The target is a bacterial methylated-DNA–[protein]-cysteine S-methyltransferase, an enzyme that repairs alkylated DNA by transferring the alkyl group to one of its own cysteines. The binder is a helical minibinder of 89 residues. The structures are computed, and so are the outcomes: each effect comes from comparing how a structure prediction model rates the interfaces, and nothing has been measured.

Target sequence: MAATPAGICLLRVGVAPGAEEFFRGRVPAPAFSGERVVSSGRHSLLCRTRDAVLDYLHHATPLPPIPVDTASGTPFQKEVWAALCQIPFGKTRTYSRIAAAIGRPQAARAVGHACGRNPVAIIIPCHRVIGAGGKPGGYTGGLHIKRRLLSLENPEQAPFPL

Starting design: SLRLANELVGRLSALIDKAMAIPPSPEFEDRLDRVGVGFAETVYNNPGLSAAEFKAEFRAALEGILAVEADFPGYDEVRAEVERELARL

Structure prediction before any mutation:
């Protein structure tokens, strides 16, 4: 996990020790920690974000507002990622609905590709975007991570099968 | 303009969806997906392109579909539709 003066700019899931066992459902709540890269000396933001993400993973606590820096993205990617941030905890949207929301209703495939380029996993909730009819689509790091995150956020609704 | 970009993305997406209705392999689907995504990203990240420049990118994308070699039932119809689109440009 890394930050700039504008916010969190990098978070990847599945790289910490024990993360794979947690996302495969082999342990109930492993210790999760994102990669730490300090580019700006924003130690307090990084610590608060790590603690918020761990609380989310362990207790299904919705994340508080966390500033993100998406300056590395293309204009289209930034529009997609901003639209993803509007999907509430425990809810999902289709790729086509996101495409329509950004004024590009025919661009669902390109929206999916932009979701895969998300630099700040979990905080930009690309796991909340699914295909038509409940189909999983994709997820960086594997669909088992997406399935686990969706189950965490809405335990009463069965997510897509693996 | 966004209107023209949306129109051309829509026209290309319809052709690609038809081609993917009976896909023979993951490699074929991936090549078509790259054509469609590549065109959409190009036009949406470059809003200052002229109408002629948008149409040139659309022509290149249609030629990209024709460059995907496929020999299976139904692809000849898609190829014919793409060639008709090229003839209209």
């Amino acid at each position: 996990m890394a930050a700039t003066p504008a916010g969190i700019c990098l978070l990847r899931v599945g790289v910490a020790p024990g993360a794979e066992e947690f996302f495969r459902g082999r342990v109930p709540a492993p210790a999760f920690s994102g990669e730490r890269v300090v580019s700006s000396g924003r130690h307090s933001l990084l610590c608060r974000t790590r603690d918020a993400v761990l609380d989310y993973l362990h207790h299904a606590t919705p994340l508080p507002p966390i500033p993100v820096d998406t300056a590395s993205g293309t204009p289209f990617q930034k529009e997609v990622w901003a639209a993803l941030c509007q999907i509430p905890f425990g809810k999902t949207r289709t790729y086509s609905r996101i495409a329509a929301a950004i004024g590009r209703p025919q661009a669902a495939r390109a929206v999916g590709h932009a979701c895969g380029r998300n630099p700040v996993a979990i905080i930009i909730p690309c796991h909340r975007v699914i295909g038509a009819g409940g189909k999983p689509g994709g997820y960086t790091g594997g669909l088992h991570i997406k399935r686990r995150l969706l189950s965490l956020e809405n335990p009463e609704q069965a997510p897509f099968p693996l | 303009s966004l209107r023209l970009a949306n129109e051309l993305v829509g026209r290309l997406s319809a052709l690609i969806d038809k081609a993917m209705a009976i896909p023979p392999s993951p490699e074929f689907e991936d090549r078509l997906d790259r054509v469609g995504v590549g065109f959409a990203e190009t036009v949406y990240n470059n809003p200052g392109l002229s109408a002629a420049e948008f149409k040139a990118e659309f022509r290149a994308a249609l030629e990209g579909i024709l460059a995907v070699e496929a020999d299976f039932p139904g692809y000849d119809e898609v190829r014919a539709e793409v060639e008709r689109e090229l003839a209209r440009l």

In its modelled complex, the starting design lays its first two helices against a surface made of two parts of the target. One is the loop from Gly103 to Ala107 with the helix that follows it, which carries Arg109, Ala110 and His113. The other is a short stretch around Thr74, Pro75 and Phe76. From the binder's helix 1, Leu2 lies on target Arg104, the side chain of Asn6 hydrogen-bonds to the backbone of Gly103, Val9 covers Gln106 and Ala107, and Ser13 hydrogen-bonds to the backbone of Gln106. Further along, Asp17 forms a salt bridge with Arg109, and Met20 rests on the same arginine. From helix 2, Asp33 makes a second salt bridge with Arg109, Val37 sits over Arg109, Ala110 and His113, and Glu41 hydrogen-bonds to His113. Tyr44 nestles among Phe76, Arg104 and Ala107, while Asn45 hydrogen-bonds to the backbone of Phe76. This design is the first running best.

The first mutant combines asparagine 6 to tryptophan with aspartate 17 to isoleucine, both on helix 1. Introduced into this binder, the pair is predicted to be a severe setback for binding. Asn6 had held the backbone of Gly103 and Asp17 had paired with Arg109; in the mutant the model settles on no reliable placement, so no new contacts can be read. A plausible reason is that both substitutions remove polar groups that were answering polar or charged partners, though the two effects cannot be separated. The starting design remains the running best.

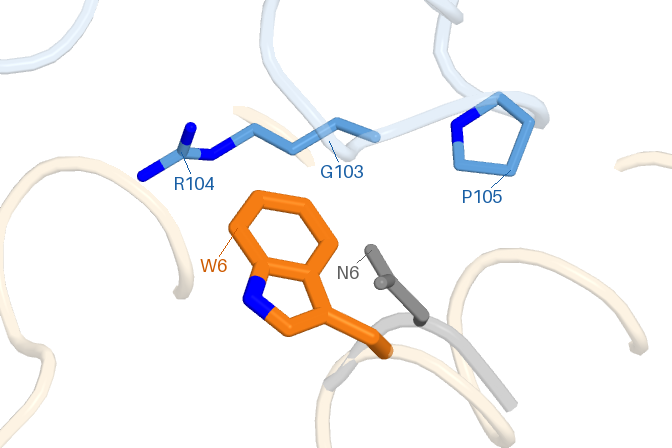
Asparagine 6 to tryptophan near target residues Gly103, Arg104 and Pro105, with the old side chain in gray, the new one in orange and the target in blue. Only one of the repeated predictions is pictured each time, with dashes for its possible hydrogen bonds; some don't hold up in repeat predictions, and the text doesn't count them.

The next mutant carries valine 9 to leucine and methionine 20 to glutamate. Predicted binding by this double variant trailed that of the running best by a wide margin. Val9 had covered Gln106 and Ala107, and Met20 had rested on Arg109. Again the model finds no dependable pose, so the contacts give no account of the failure. Glutamate might have been expected to suit an arginine, and leucine is only slightly larger than valine; which of them does the harm stays open. Neither is kept.

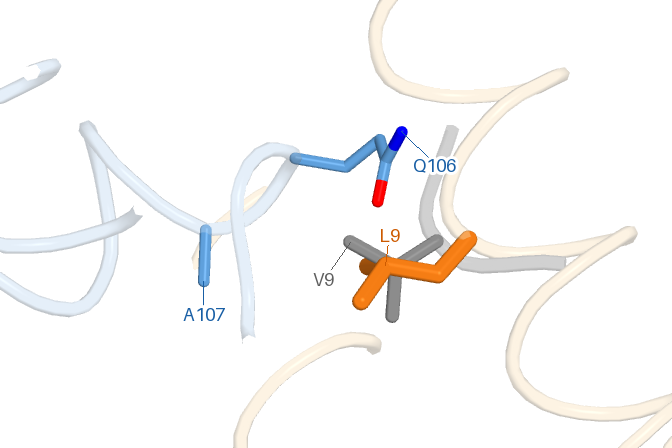
Valine 9 to leucine beside target residues Gln106 and Ala107.

Position 20 is then changed alone, methionine 20 to lysine. When this substitution was modelled, the complex with the target was stabilized, a plain predicted gain. The result is not what charge alone suggests: the hydrophobic methionine lay on Arg109, whereas the lysine brings a second positive charge close to it. Elsewhere, binder Asp33 now packs against Arg109 as well as pairing with it, but whether that outweighs the like charges cannot be told from the contacts. Lysine 20 is carried forward in the new running best.

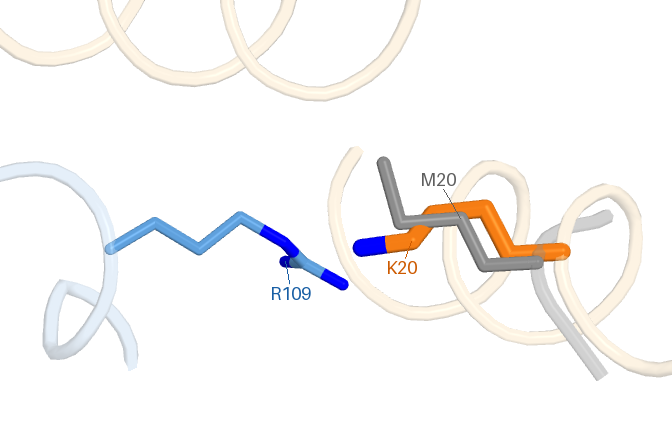
Methionine 20 to lysine near target residue Arg109.

Both acidic partners of Arg109 are lengthened in the following mutant, aspartate 17 to glutamate and aspartate 33 to glutamate. The way I see it, the pair is a predicted non-event for binding. Each glutamate keeps the salt bridge its aspartate had made, although residue 33 gives up its additional packing on the arginine. The likely reason is that the negative charge is preserved at both positions and the extra length is tolerated. The running best keeps its aspartates.

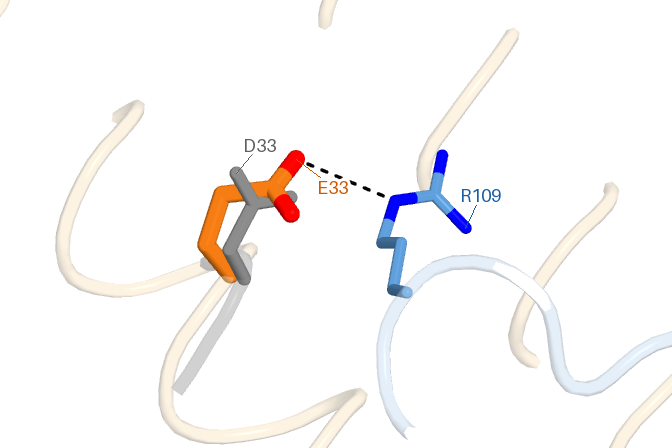
Aspartate 33 to glutamate facing target residue Arg109.

Glycine 36 to glutamate places a charged side chain on helix 2 where there had been none. Applied to this binder, it is predicted to yield a looser binder of the target. This is surprising from the contacts: Gly36 had no lasting contact with the target, while Glu36 both packs on Arg109 and forms a salt bridge with it. Val9 also gains contact with Ala107, and Ser13 gains a hydrogen bond to Arg109. The new contacts therefore do not explain the loss, and the cost presumably lies somewhere they do not show. Glycine stays for now.

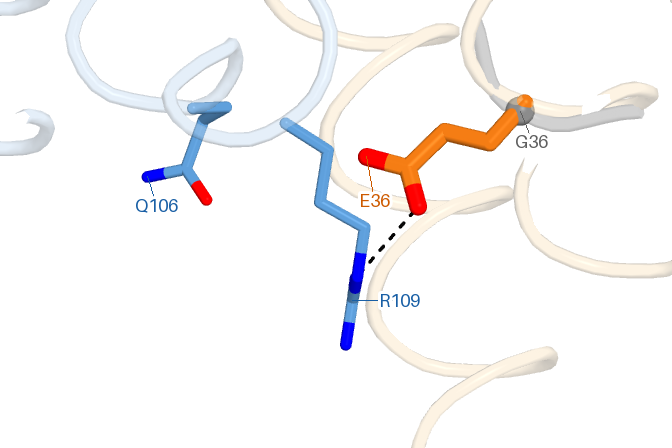
Glycine 36 to glutamate near target residues Gln106 and Arg109.

One position further along helix 2, the next mutant has valine 37 to isoleucine. Introduced into this binder, the substitution is predicted to be neutral for binding. Valine had covered Arg109, Ala110 and His113; isoleucine still covers Arg109 and His113 but no longer clearly reaches Ala110. The two side chains are both branched and hydrophobic, which probably explains why the exchange matters so little. Valine is retained.

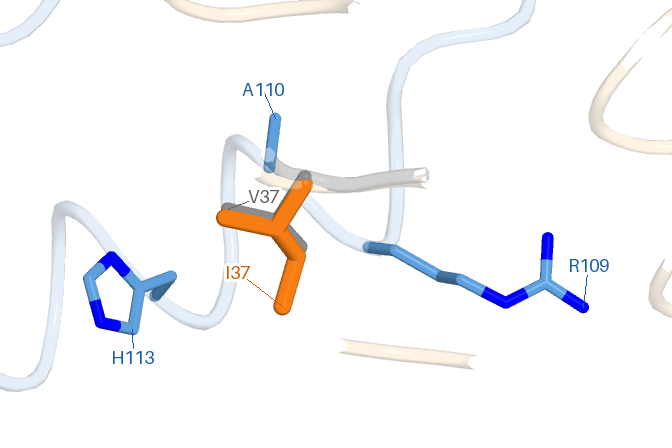
Valine 37 to isoleucine over target residues Arg109, Ala110 and His113.

Aspartate 17 is revisited alone, now as aspartate 17 to histidine. Binding by the variant is predicted to trail that of the running best. The aspartate's salt bridge with Arg109 disappears, and the histidine finds no steady contact in its place. Histidine is neutral or positively charged, so it cannot offer the arginine a negative partner, and this probably accounts for the loss. Aspartate 17 stays.

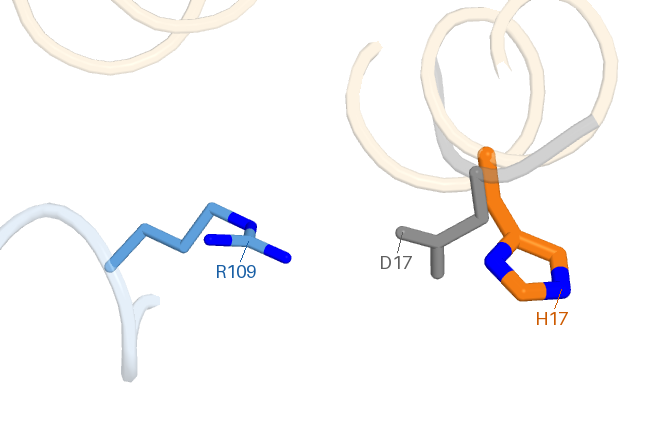
Aspartate 17 to histidine near target residue Arg109.

Valine 37 to isoleucine returns, this time together with leucine 49 to tyrosine in the loop after helix 2. When the pair was modelled, the complex with the target was destabilized. Isoleucine 37 retains all three of valine's contacts, with Arg109, Ala110 and His113. Residue 49 has no steady contact with the target as either leucine or tyrosine. Since the isoleucine alone made no real difference on this same background, the predicted loss points to tyrosine 49, but the contacts do not say how it arises. Neither substitution is adopted.

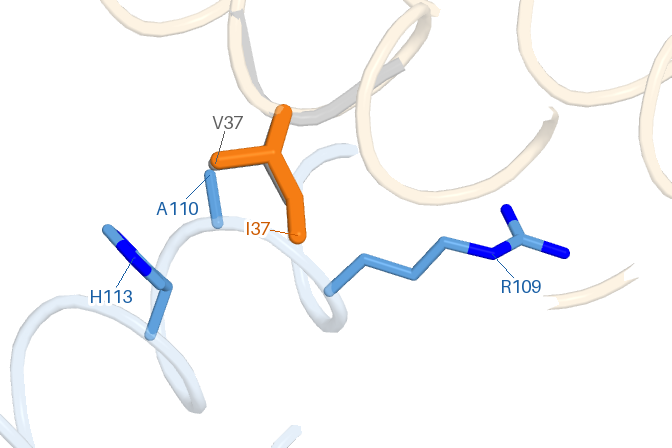
Valine 37 to isoleucine, from the mutant that also changes residue 49, over target residues Arg109, Ala110 and His113.

Glycine 36 to glutamate also returns, now paired with phenylalanine 28 to valine near the start of helix 2. The way I see it, this pair is a predicted gain for binding. Glu36 again packs on Arg109 and forms a salt bridge with it, and Val9 again gains contact with Ala107, while Asp33 loses its packing on the arginine but not its salt bridge. Residue 28 does not steadily touch the target before or after. Glutamate 36 alone was predicted to weaken binding on this background, so the gain depends on valine 28 being present; whether valine 28 would help by itself is untested. Both substitutions are carried forward.

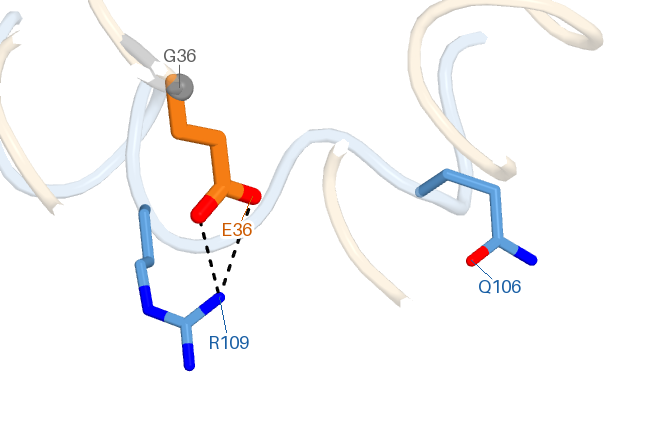
Glycine 36 to glutamate, from the mutant that also changes residue 28, near target residues Gln106 and Arg109.

On this new background, valine 37 to isoleucine is modelled once more. Applied to this binder, it is predicted to yield a binder of the target equivalent to the running best. Contact with Arg109 and His113 survives and that with Ala110 fades, as when it was first tried alone. The similar shape and hydrophobicity of the two side chains again offer a sufficient explanation. Valine remains.

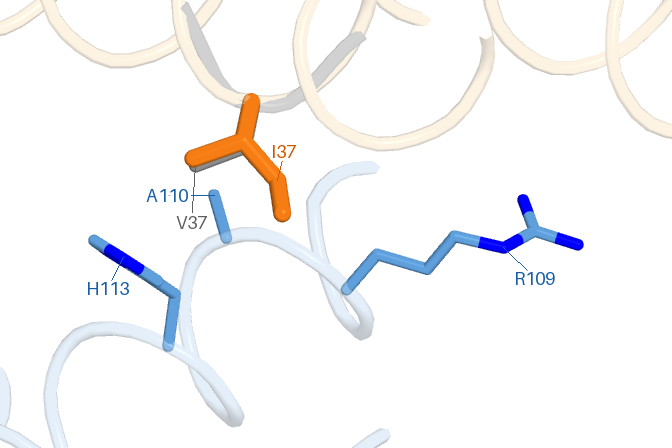
Valine 37 to isoleucine on the newer background, over target residues Arg109, Ala110 and His113.

The next mutant trims a side chain on helix 1, isoleucine 16 to valine. Introduced into this binder, it is predicted to be a neutral change for binding. Isoleucine grazes Arg109 at most, and valine does the same. With so slight a contact at stake, losing one carbon would be expected to matter little. Isoleucine is kept at this point.

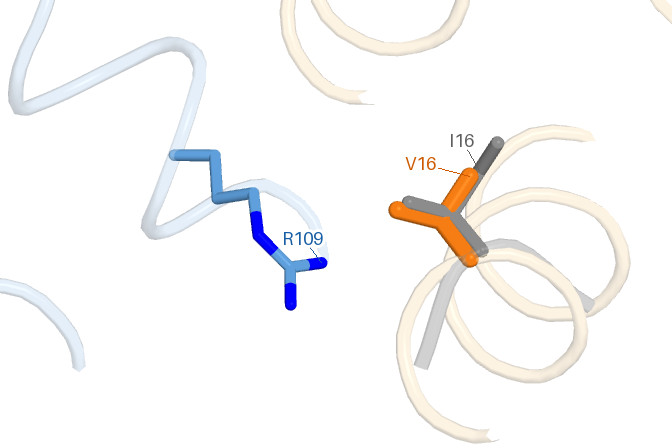
Isoleucine 16 to valine at the edge of target residue Arg109.

Isoleucine 16 to valine is next joined by leucine 12 to alanine, one helical turn earlier. Predicted binding by the double variant trailed that of the running best. Position 16 keeps its marginal contact with Arg109, and position 12 has no steady contact with the target in either form. Because valine 16 alone was neutral here, the loss points to alanine 12. Alanine is much smaller than leucine, so lost packing within the binder is a possible cause, though the target contacts cannot confirm it. Both positions revert.

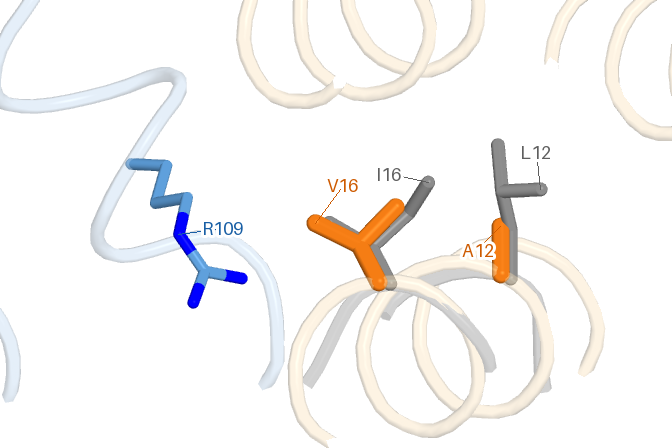
Isoleucine 16 to valine and leucine 12 to alanine, shown with target residue Arg109.

Isoleucine 16 to valine then appears with isoleucine 22 to leucine, towards the end of helix 1. When the two were modelled, the complex with the target was stabilized. Valine 16 still only brushes Arg109, and residue 22 has no steady target contact before or after. As valine 16 alone changed nothing on this background, the predicted gain points to leucine 22, by a route the contacts leave unexplained. Both substitutions are carried forward.

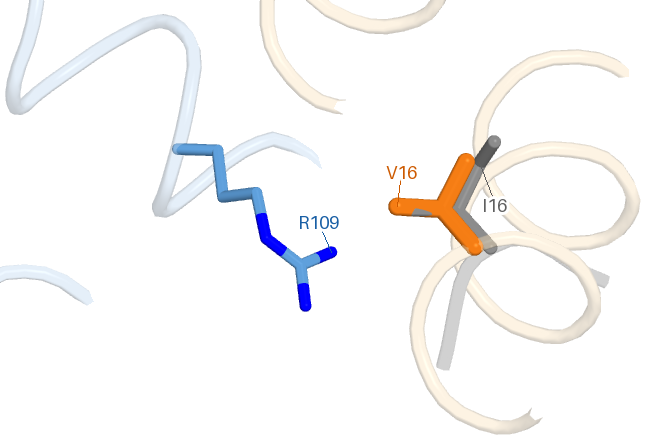
Isoleucine 16 to valine, from the mutant that also changes residue 22, near target residue Arg109.

Valine 37 to isoleucine is examined again on the updated design. The way I see it, the substitution is a predicted non-event for binding. Here isoleucine keeps all of valine's contacts, with Arg109, Ala110 and His113, consistent with one branched hydrophobic residue standing in for another. Valine stays.

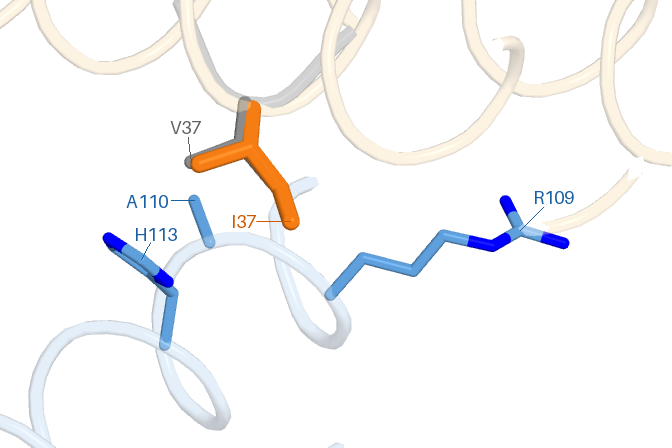
Valine 37 to isoleucine on the updated design, over target residues Arg109, Ala110 and His113.

Two helix 1 positions change in the next mutant, leucine 2 to phenylalanine and aspartate 17 to serine. Applied to this binder, the pair is predicted to yield a looser binder of the target. Phenylalanine 2 still lies on Arg104, as leucine did, whereas serine 17 scarcely meets Arg109 where aspartate had formed a salt bridge. The missing negative charge is the likelier cause, in keeping with the histidine result at position 17, but a contribution from phenylalanine 2 cannot be excluded. Neither is kept.

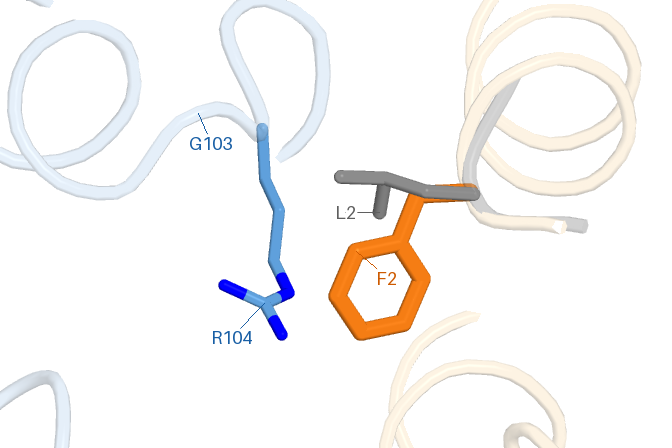
Leucine 2 to phenylalanine near target residues Gly103 and Arg104.

Two asparagines are replaced together, asparagine 6 to aspartate and asparagine 45 to serine. Introduced into this binder, the pair is predicted to be a severe setback for binding. Aspartate 6 loses the hydrogen bond to the backbone of Gly103 and only skims Gly103, Arg104 and Gln106. Serine 45 keeps the hydrogen bond to the backbone of Phe76 and adds contacts with Thr74 and Pro75. Around them, Glu41 exchanges His113 for Thr74 and Phe76, Asp33 gains packing on Arg109, Val9 loses Ala107, and Ser13 loses its hydrogen bond to Arg109. The lost anchor at position 6 is a reasonable suspect, though the pair was never separated. Both asparagines stay.

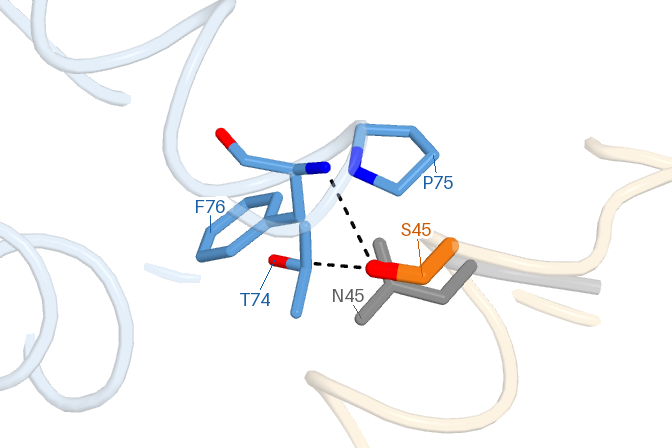
Asparagine 45 to serine near target residues Thr74, Pro75 and Phe76.

The running best at this point is the overall best. It differs from the starting design by valine 16, lysine 20, leucine 22, valine 28 and glutamate 36, and is predicted to bind far better than that design.

Final design: SLRLANELVGRLSALVDKAKALPPSPEVEDRLDRVEVGFAETVYNNPGLSAAEFKAEFRAALEGILAVEADFPGYDEVRAEVERELARL

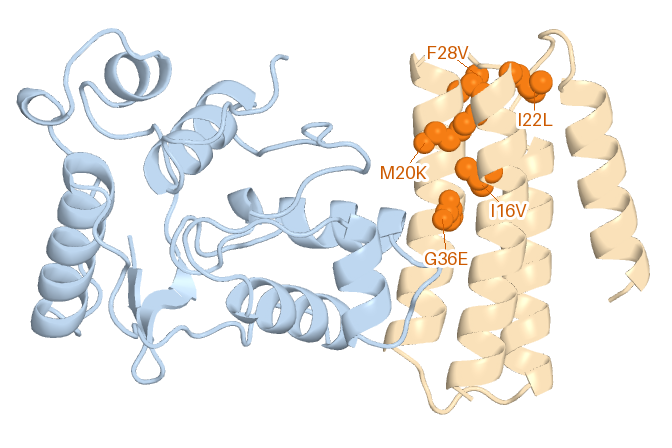
The whole final complex, with the target in pale blue, the binder in pale orange and the side chains that differ from the start as orange spheres.

Taken together, the predictions favor a binder built around target Arg109. Position 17 needs a negative charge: glutamate serves as well as aspartate in the mutant that lengthens both acids, whereas histidine weakens predicted binding and serine does so in company. Position 33 likewise accepts either acid. Glutamate 36 adds a third acidic partner, but is favored only together with valine 28. Lysine 20 is favored despite its like charge, a reminder that contacts alone do not settle an outcome.

Around this centre, position 37 wants a branched hydrophobic side chain over Ala110 and His113, and valine and isoleucine are interchangeable there. Asparagine 6, which holds the backbone of Gly103, is best left alone, since both mutants that replace it fare far worse, though each carries a second substitution. Leu2, Val9, Tyr44 and Asn45 complete the contact surface along Arg104, Ala107 and Phe76; the evidence on changing the first two and the last is confounded by partners, and Tyr44 was never varied. Away from the target, leucine 22 appears helpful, while alanine 12 and tyrosine 49 are best avoided.